# A nanobody at the helix and loop surface of a DUF4806 domain-containing protein

The starting design is a 113-residue nanobody that sits across a helical stretch and a proline-rich loop of its target, a DUF4806 domain-containing protein. All structures and binding effects described here are model predictions, and none is an experimental finding.

Target: MGEMAEGRTPASGPATNQGPFPVQLPITNEEDFNEAEALLKTEAVRQKMIARLAMVGGTSSTCMIRRMLAAALTNGLACKFSWAGKAYKHSEAKLPFRDTCLQDCMFVASRQCDRKLTQQTFSDIVKNWLRYAPWRAGGLKKN

Starting design: EVQLVESGGGVVQPGGSLRLSCVASRIDFSSSIMAWYRQTPGNQRDWLATIQTDGSTYYADSVKGRFTVSRDNAKNTVYLQMNSLRPEDTALYYCRDKPNNYWGQGTLVTVSS

The predicted pose of the binder on its target:
Amino acid sequence: MGEMAEGRTPASGPATNQGPFPVQLPITNEEDFNEAEALLKTEAVRQKMIARLAMVGGTSSTCMIRRMLAAALTNGLACKFSWAGKAYKHSEAKLPFRDTCLQDCMFVASRQCDRKLTQQTFSDIVKNWLRYAPWRAGGLKKN
Amino acid sequence: EVQLVESGGGVVQPGGSLRLSCVASRIDFSSSIMAWYRQTPGNQRDWLATIQTDGSTYYADSVKGRFTVSRDNAKNTVYLQMNSLRPEDTALYYCRDKPNNYWGQGTLVTVSS
């Protein structure tokens, strides 16, 4: 019966890795992104980022991943990325998000909340979010 | 009005050492994450080192083992000790109060024979 009334304190989500966190979120520009990537090579910083992102939450894995992306990147910076980084028209080549430490942290954090999440499903959600960055606030509007 | 003032720059030969200082005023220094950057003309600023409120430090690969960041909260000062300097370390060096995005004016380091 509901003697699991440990409801005095809600079950803790991610680990309480809440100590000082050297990465300022959201990241707004490429210089600060490169700094964040360098910091994330340190395992302690990586674990803090995973914990921070896991706290974002959402009503579904798609919602959660989109909320993580928005918490981590401004839309202006997101416009500089694609998943694979390939230029395929006359457009400038974009930065590849696939190979970043931040991407890895988001996938790990997402898996903590949804144990069934596959890499393919995660990458498809991220690809879509990056693709439509120009059409959101702070991106280029279509004409 | 917040001020961050870097000092300690100068001319040094390769293999030499310098210690930079950054004195902060009118900020809550003990609660601030401080970082050092450098910039050459026409390029983006490069992050070098960060020091957390608890004294934890982080370094870019290009300077790890040669540069050491430290802080003295009683003096509202962050330091960058630079050893084994190389010509490619020639740059304008800046400190930054990261949470509030304040920057100093920079101090010039020139490493040349």
């Amino acid at each position: 019966m509901g003697e699991m009334a440990e409801g005095r304190t809600p079950a803790s989500g991610p680990a309480t890795n809440q100590g000082p966190f050297p990465v300022q979120l959201p990241i707004t520009n490429e210089e600060d992104f490169n700094e964040a990537e360098a910091l994330l090579k340190t395992e302690a910083v990586r674990q803090k980022m995973i914990a921070r992102l896991a706290m974002v939450g959402g009503t579904s894995s798609t919602c959660m991943i989109r909320r993580m992306l928005a918490a981590a990147l401004t839309n202006g910076l997101a416009c500089k990325f694609s998943w694979a980084g390939k230029a395929y028209k006359h457009s400038e080549a974009k930065l590849p998000f696939r190979d970043t430490c931040l991407q890895d942290c988001m996938f790990v954090a997402s898996r903590q909340c949804d144990r069934k999440l596959t890499q393919q499903t995660f990458s498809d959600i991220v690809k879509n979010w990056l693709r439509y960055a120009p059409w959101r606030a702070g991106g280029l509007k279509k004409n | 009005e917040v001020q961050l003032v870097e000092s300690g720059g100068g001319v040094v030969q390769p293999g030499g050492s310098l210690r930079l200082s950054c004195v902060a005023s009118r900020i809550d220094f003990s609660s601030s994450i401080m970082a050092w950057y450098r910039q050459t003309p026409g390029n983006q600023r490069d992050w070098l080192a960060t020091i957390q409120t608890d004294g934890s430090t982080y370094y870019a690969d290009s300077v790890k083992g040669r540069f050491t960041v430290s802080r003295d909260n009683a003096k509202n000062t962050v330091y960058l000790q630079m050893n084994s300097l190389r010509p490619e370390d020639t740059a304008l060096y800046y400190c930054r109060d990261k949470p509030n995005n304040y920057w100093g004016q920079g101090t010039l380091v020139t490493v040349s024979s």

Numbering is sequential along each chain and follows no antibody scheme. The binder's framework meets the helical surface: Tyr37 hydrogen-bonds to target Glu35, Trp47 covers target Glu35, Ala38 and Leu39, and Gln44 and Arg45 engage target Glu31. In the binder's CDR2 loop, Gln52 and Asp54 lie against target Pro20, while Tyr58 spans target Pro22, Leu39, Thr42 and Val45. From CDR3, Arg96 forms salt bridges with target Asp32 and Glu35, and Lys98 also pairs with target Glu35.

Each design is made from, and compared with, the best so far, called the baseline.

## CDR2 and its surroundings

With p.Ile33Ser/p.Tyr58Arg/p.Arg96Asn, the design ranks far lower than the start and has no dependable pose. Binder Ile33 only brushes the target loop, but the other substitutions put a charge on a largely nonpolar patch and remove the arginine that pairs with target Asp32 and Glu35. Either could be costly, and their effects cannot be separated.

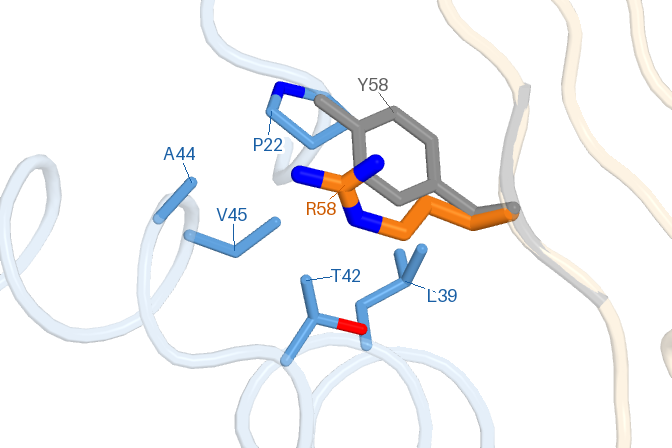
The p.Tyr58Arg substitution is overlaid on the baseline pose near target Pro22, Leu39 and Val45, with the old side chain gray, the new one orange and target residues blue. Here and below, any dashes link polar atoms that lie close in one sampled model; the text goes by what most predictions agree on, which may be fewer bonds.

The combination p.Thr50Trp/p.Asp54Asn/p.Tyr58Ser makes the modelled interaction much weaker, and its placement is uncertain. It adds bulk where binder Thr50 grazes target Pro22 and Glu35, alters the side chain beside target Pro20, and removes the broad ring of binder Tyr58. No one substitution can be blamed from this design alone.

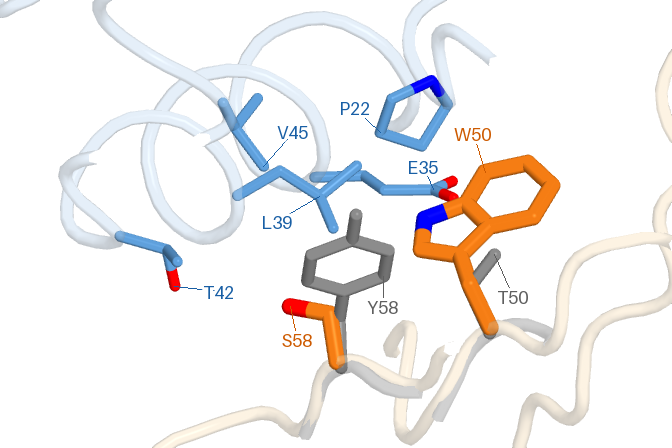
The p.Tyr58Ser and p.Thr50Trp substitutions are overlaid on the baseline pose near target Pro22, Glu35 and Leu39.

On its own, p.Asp54Asn ranks far lower. The binder's aspartate rests against target Pro20, whereas the similarly shaped but neutral asparagine yields no reliable pose. The carboxylate may matter, although it has no salt bridge to the target that would explain this.

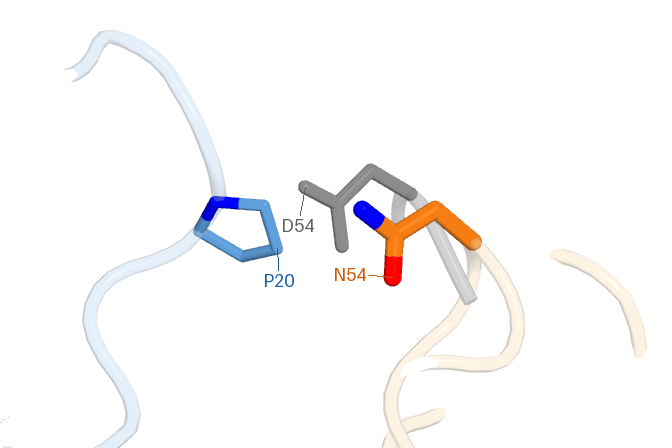
The p.Asp54Asn substitution appears beside target Pro20.

In CDR3, p.Pro99Phe greatly weakens the modelled interaction, leaving the pose unresolved. Binder Pro99 has only glancing contact with target Gln24, so the cost may come from losing proline's backbone restraint or from accommodating a large ring.

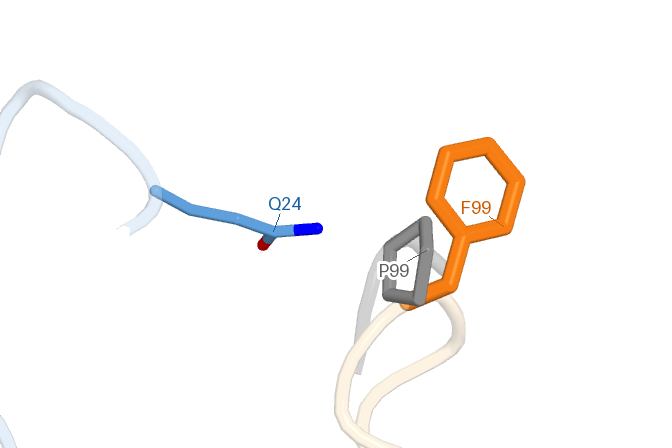
The p.Pro99Phe substitution appears beside target Gln24.

The p.Asp54Val design ranks far below the baseline. A nonpolar side chain might seem suited to the ring of target Pro20, yet no credible pose emerges. Added hydrophobicity apparently cannot replace what aspartate supplies.

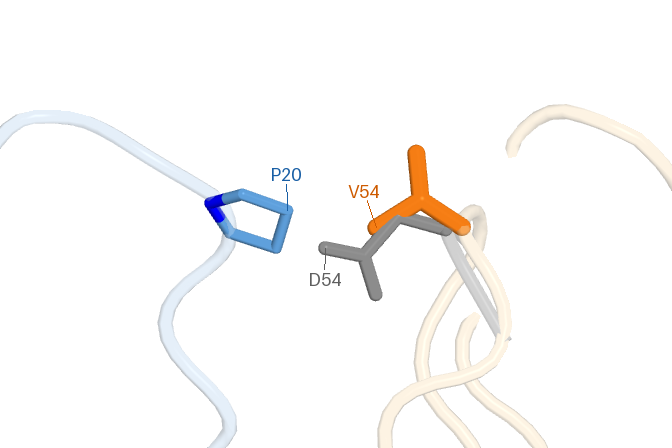
The p.Asp54Val substitution is overlaid on the baseline pose at target Pro20.

With p.Asp54Trp, the modelled interaction gets much weaker. Aromatic rings often stack on proline, but no trustworthy arrangement replaces the aspartate's contact with target Pro20. Since amide, branched and aromatic replacements all fare badly, binder Asp54 may help shape the CDR2 turn.

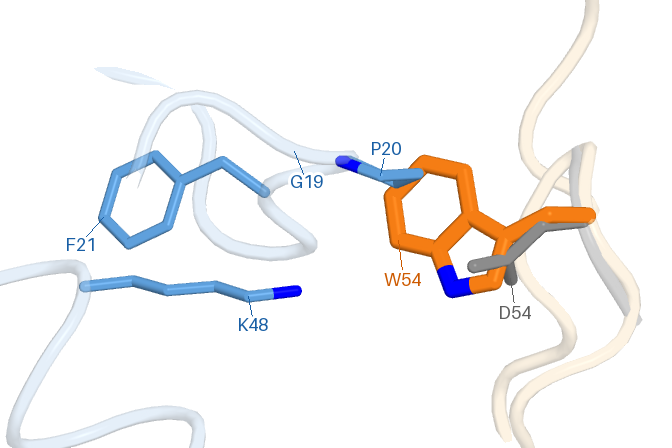
The p.Asp54Trp substitution is overlaid on the baseline pose among target Gly19, Pro20, Phe21 and Lys48.

## Around the acidic helix

The p.Arg96Lys design ranks far lower and cannot be placed with confidence. Lysine keeps the positive charge, but arginine's broad guanidinium group offers more hydrogen-bond donors. Bridging target Asp32 and Glu35 probably depends on that geometry as well as on charge.

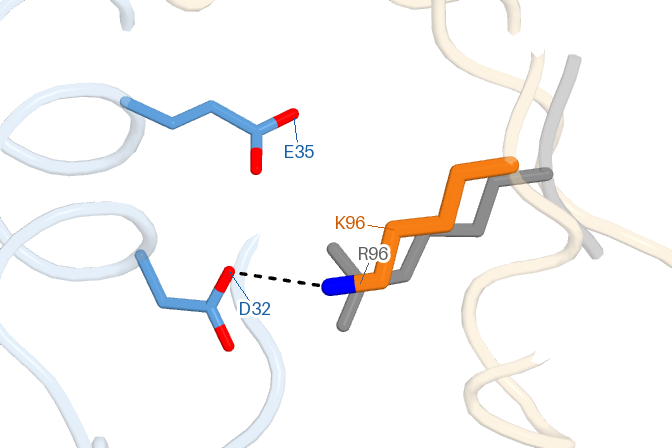
The p.Arg96Lys substitution is shown with target Asp32 and Glu35.

Introducing p.Thr50Phe weakens the modelled interaction sharply. Light contact with target Pro22 and Glu35 gives way to an uncertain pose. Crowding is a reasonable inference, consistent with the earlier design carrying tryptophan here. The starting design remains the baseline.

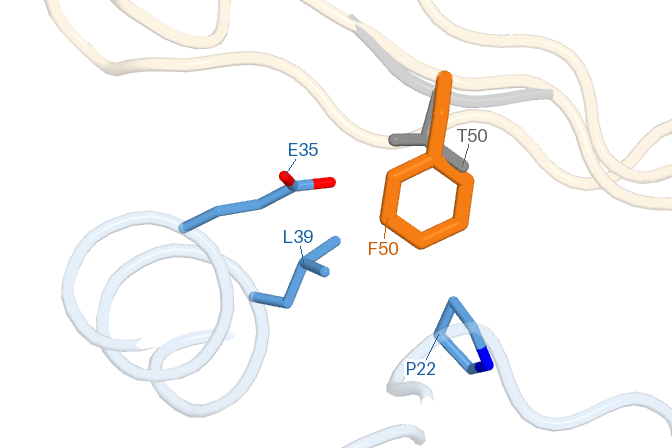
The p.Thr50Phe substitution is overlaid on the baseline pose near target Pro22, Glu35 and Leu39.

## The proline-rich loop and the adjoining nonpolar patch

In CDR1, p.Ile33Tyr ranks higher and becomes the baseline. Where isoleucine only skims target Phe21, Pro22 and Gln24, tyrosine lies against Pro22 and hydrogen-bonds to Gln24. These gains appear to outweigh losses nearby: binder Gln52 no longer rests on target Pro22, and binder Lys98 loses its hydrogen bond to that proline's backbone.

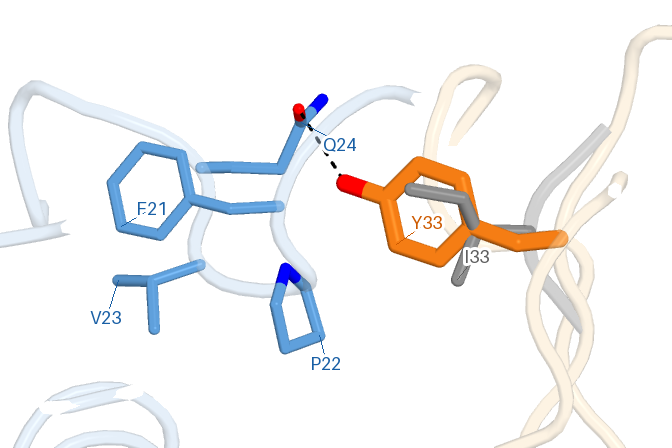
The p.Ile33Tyr substitution is shown along target Phe21, Pro22, Val23 and Gln24.

On this baseline, p.Tyr58Phe ranks far lower. Without its hydroxyl, the ring still covers target Leu39, Thr42 and Val45 but leaves Pro22, and binder Tyr33 loses its hydrogen bond to target Gln24. Binder Gln52 regains target Pro22 and binder Asp61 forms a salt bridge with target Lys41, apparently without making up the loss.

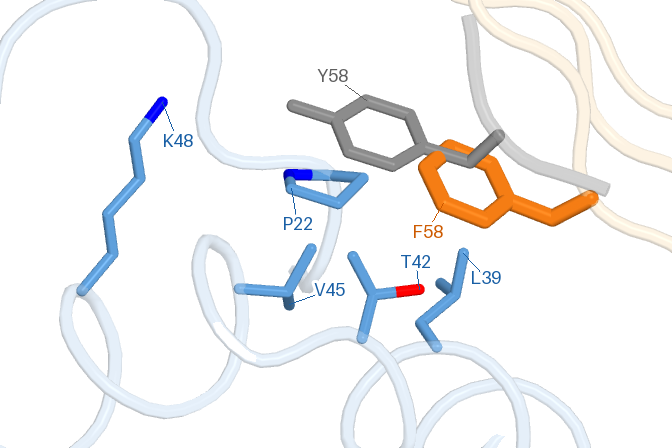
The p.Tyr58Phe substitution is shown among target Pro22, Leu39, Thr42 and Val45.

The modelled interaction gets much weaker with p.Tyr33Ile/p.Gln52Tyr/p.Pro99Asn, and no pose is convincing. This design undoes the favorable tyrosine, replaces a glutamine that now touches target Pro20 and hydrogen-bonds to the target Phe21 backbone, and removes the CDR3 proline near target Gln24. The share of each is unknown.

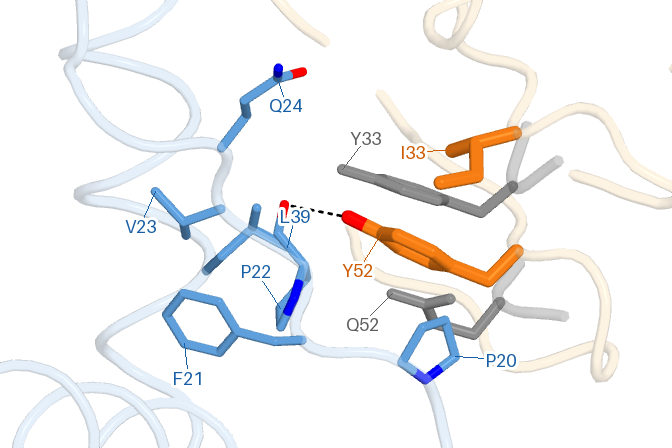
The p.Gln52Tyr and p.Tyr33Ile substitutions are shown along target Pro20 to Gln24.

With p.Gln52Arg, the design falls far below the baseline in rank and lacks a reliable pose. The glutamine's partners, target Pro20 and the Phe21 backbone, offer no negative charge, so a longer, cationic side chain may be poorly accommodated.

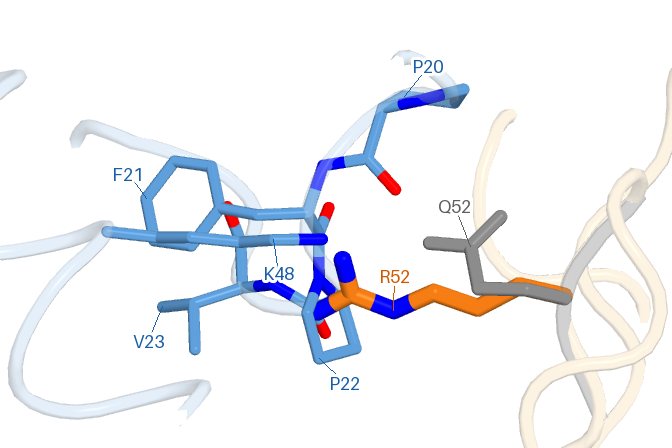
The p.Gln52Arg substitution is overlaid on the baseline pose near target Pro20, Phe21, Pro22 and Lys48.

## The CDR3 edge

The p.Lys98Ser substitution makes the modelled interaction far weaker. Serine hydrogen-bonds to target Glu35, but the salt bridge is gone and the pose shifts. Binder Tyr33 loses its bond to target Gln24, and binder Gln44 comes away from target Glu31. Lysine's charge and reach seem to help orient the whole nanobody.

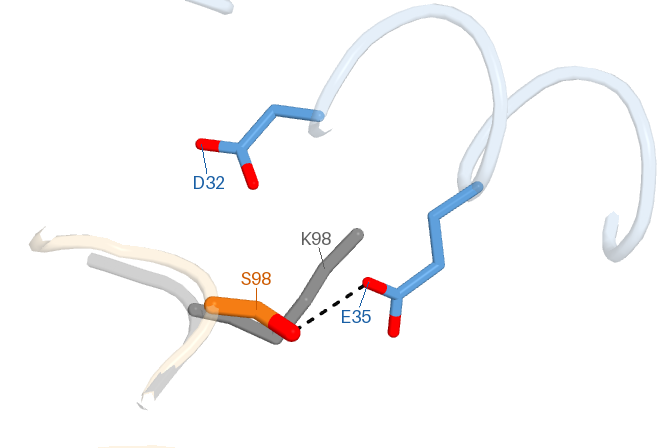
The p.Lys98Ser substitution is shown with target Asp32 and Glu35, the old binder overlaid on the new pose.

## Where CDR1 and CDR2 meet the target loop

Together, p.Tyr33Phe/p.Asp54Ser/p.Tyr58Phe rank far lower, with no dependable placement. The binder loses the hydroxyl available to target Gln24, an aspartate that in this baseline only grazes target Gly19, and the hydroxyl of the ring over the nonpolar patch. That last change is already costly alone, so the roles of the others remain open.

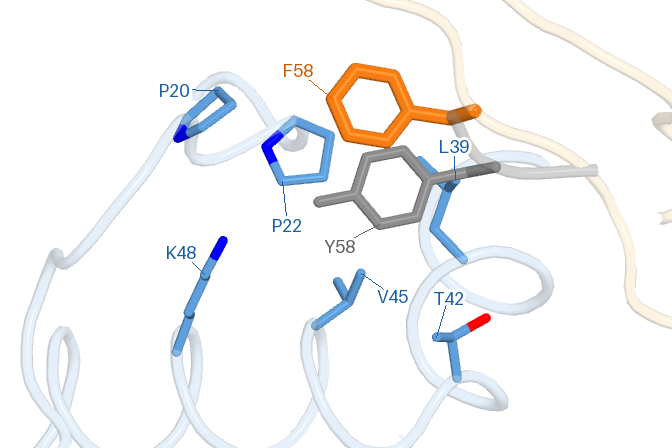
The p.Tyr58Phe substitution is shown near target Pro20, Pro22, Leu39 and Val45.

With p.Gln52Leu, the modelled interaction gets stronger, and leucine joins Tyr33 in the baseline. It gives up the hydrogen bond to the target Phe21 backbone but lies against both target Pro20 and Pro22. A medium-sized aliphatic side chain plausibly suits these rings better than glutamine or arginine does.

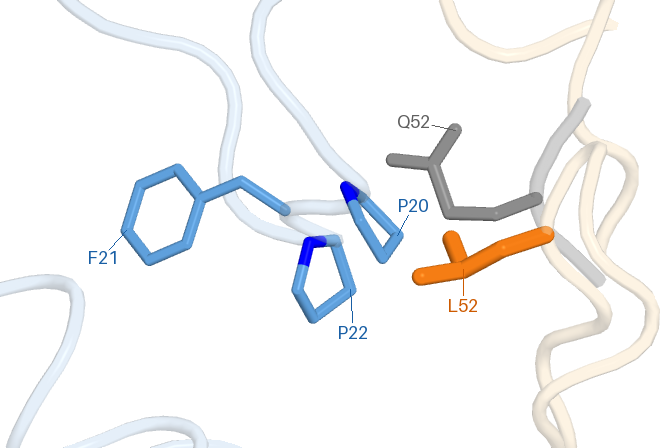
The p.Gln52Leu substitution is shown with target Pro20, Phe21 and Pro22.

Repeated alongside binder Leu52, p.Tyr58Phe ranks about the same and is not kept. This time phenylalanine preserves tyrosine's contacts with target Pro22, Leu39, Thr42 and Val45. The cost of removing the hydroxyl thus depends on binder position 52, perhaps because leucine steadies the fit around target Pro22.

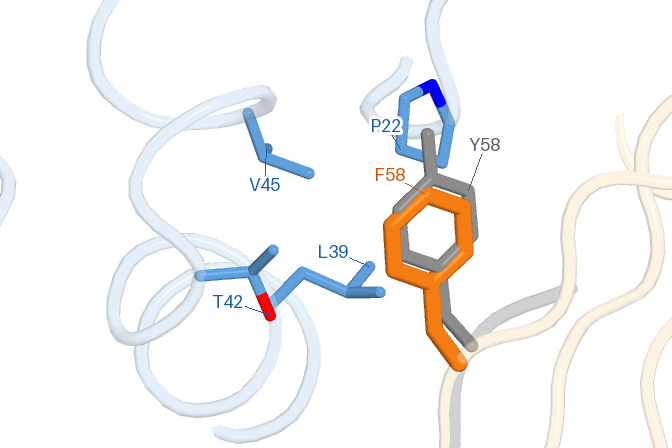
The p.Tyr58Phe substitution appears against target Pro22, Leu39, Thr42 and Val45.

The p.Leu52Trp/p.Asp54Tyr/p.Pro99Ile design ranks far lower, and its pose is indeterminate. Large rings replace the leucine and aspartate that both touch target Pro20, and may crowd the loop. Binder Pro99, whose backbone now hydrogen-bonds to target Gln24, is also replaced, so the cause cannot be isolated.

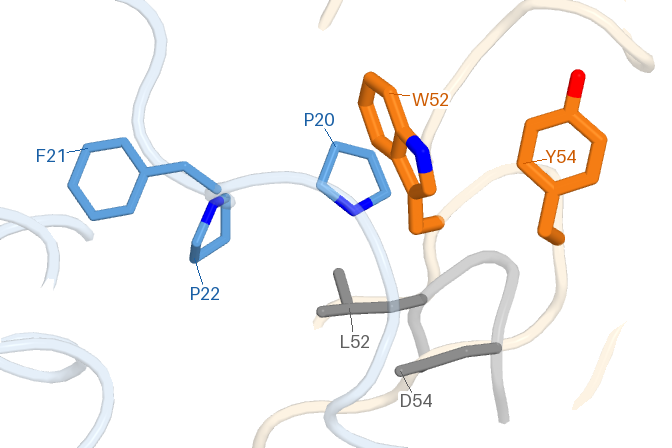
The p.Leu52Trp and p.Asp54Tyr substitutions are shown with target Pro20, Phe21 and Pro22.

With p.Asp28Asn/p.Tyr33Gln/p.Tyr58Phe, the design ranks higher, and all three substitutions are kept. Binder Gln33 trades tyrosine's contacts with target Pro22 and Gln24 for a hydrogen bond to the target Phe21 backbone. Binder Phe58 covers the same patch as before, and binder Asp61 gains a salt bridge with target Lys41. Binder position 28 has no persistent target contact before or after. Because p.Tyr58Phe alone is neutral on this baseline, the gain probably involves one or both of the others.

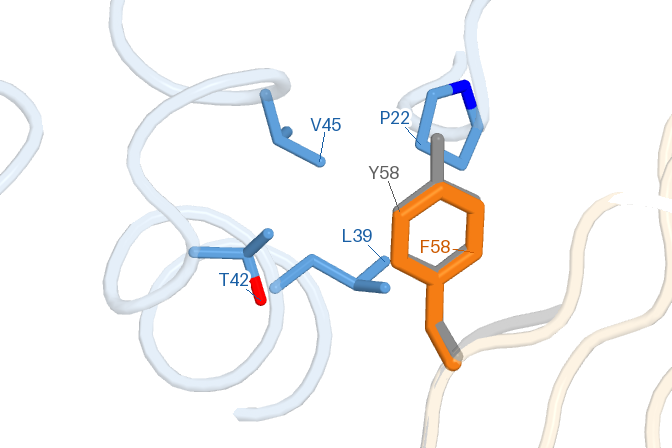
The p.Tyr58Phe substitution is drawn with target Pro22, Leu39, Thr42 and Val45.

## The interface as a whole

The best design overall carries p.Asp28Asn/p.Ile33Gln/p.Gln52Leu/p.Tyr58Phe. It ranks far higher than the start, and its interface is predicted with confidence.

Final design: EVQLVESGGGVVQPGGSLRLSCVASRINFSSSQMAWYRQTPGNQRDWLATILTDGSTFYADSVKGRFTVSRDNAKNTVYLQMNSLRPEDTALYYCRDKPNNYWGQGTLVTVSS

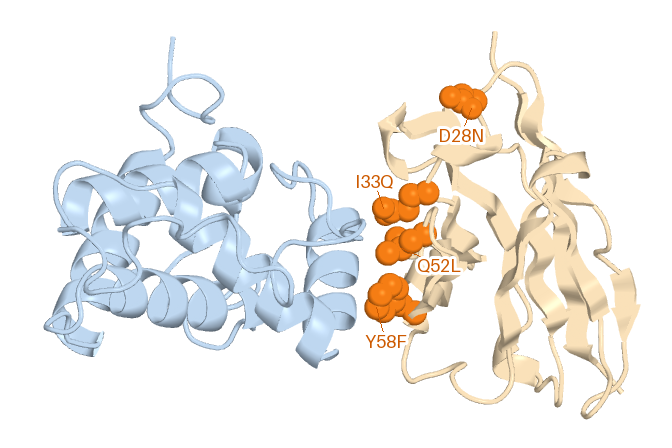
The whole final complex shows the target in pale blue and the binder in pale orange, with side chains that differ from the start as orange spheres.

At the target's helical surface, the predictions favor long, positively charged side chains: binder Arg96 for target Asp32 and Glu35, and binder Lys98 for Glu35. The unvaried framework surrounds them, with Tyr37 and Trp47 at target Glu35, Gln44 and Arg45 at target Glu31, and Asp61 at target Lys41.

At the target loop, they favor an aliphatic binder Leu52 against target Pro20 and Pro22, and a side chain at binder position 33 that can hydrogen-bond to the loop, as tyrosine and glutamine do. Binder position 58 is best left aromatic over target Pro22, Leu39, Thr42 and Val45, with phenylalanine tolerated only in the designs carrying Leu52.

The predictions argue against replacing binder Asp54 or Pro99, however modest their contacts look. They also disfavor large rings at binder position 50, arginine at 52, serine at 98, and even the charge-preserving lysine at 96.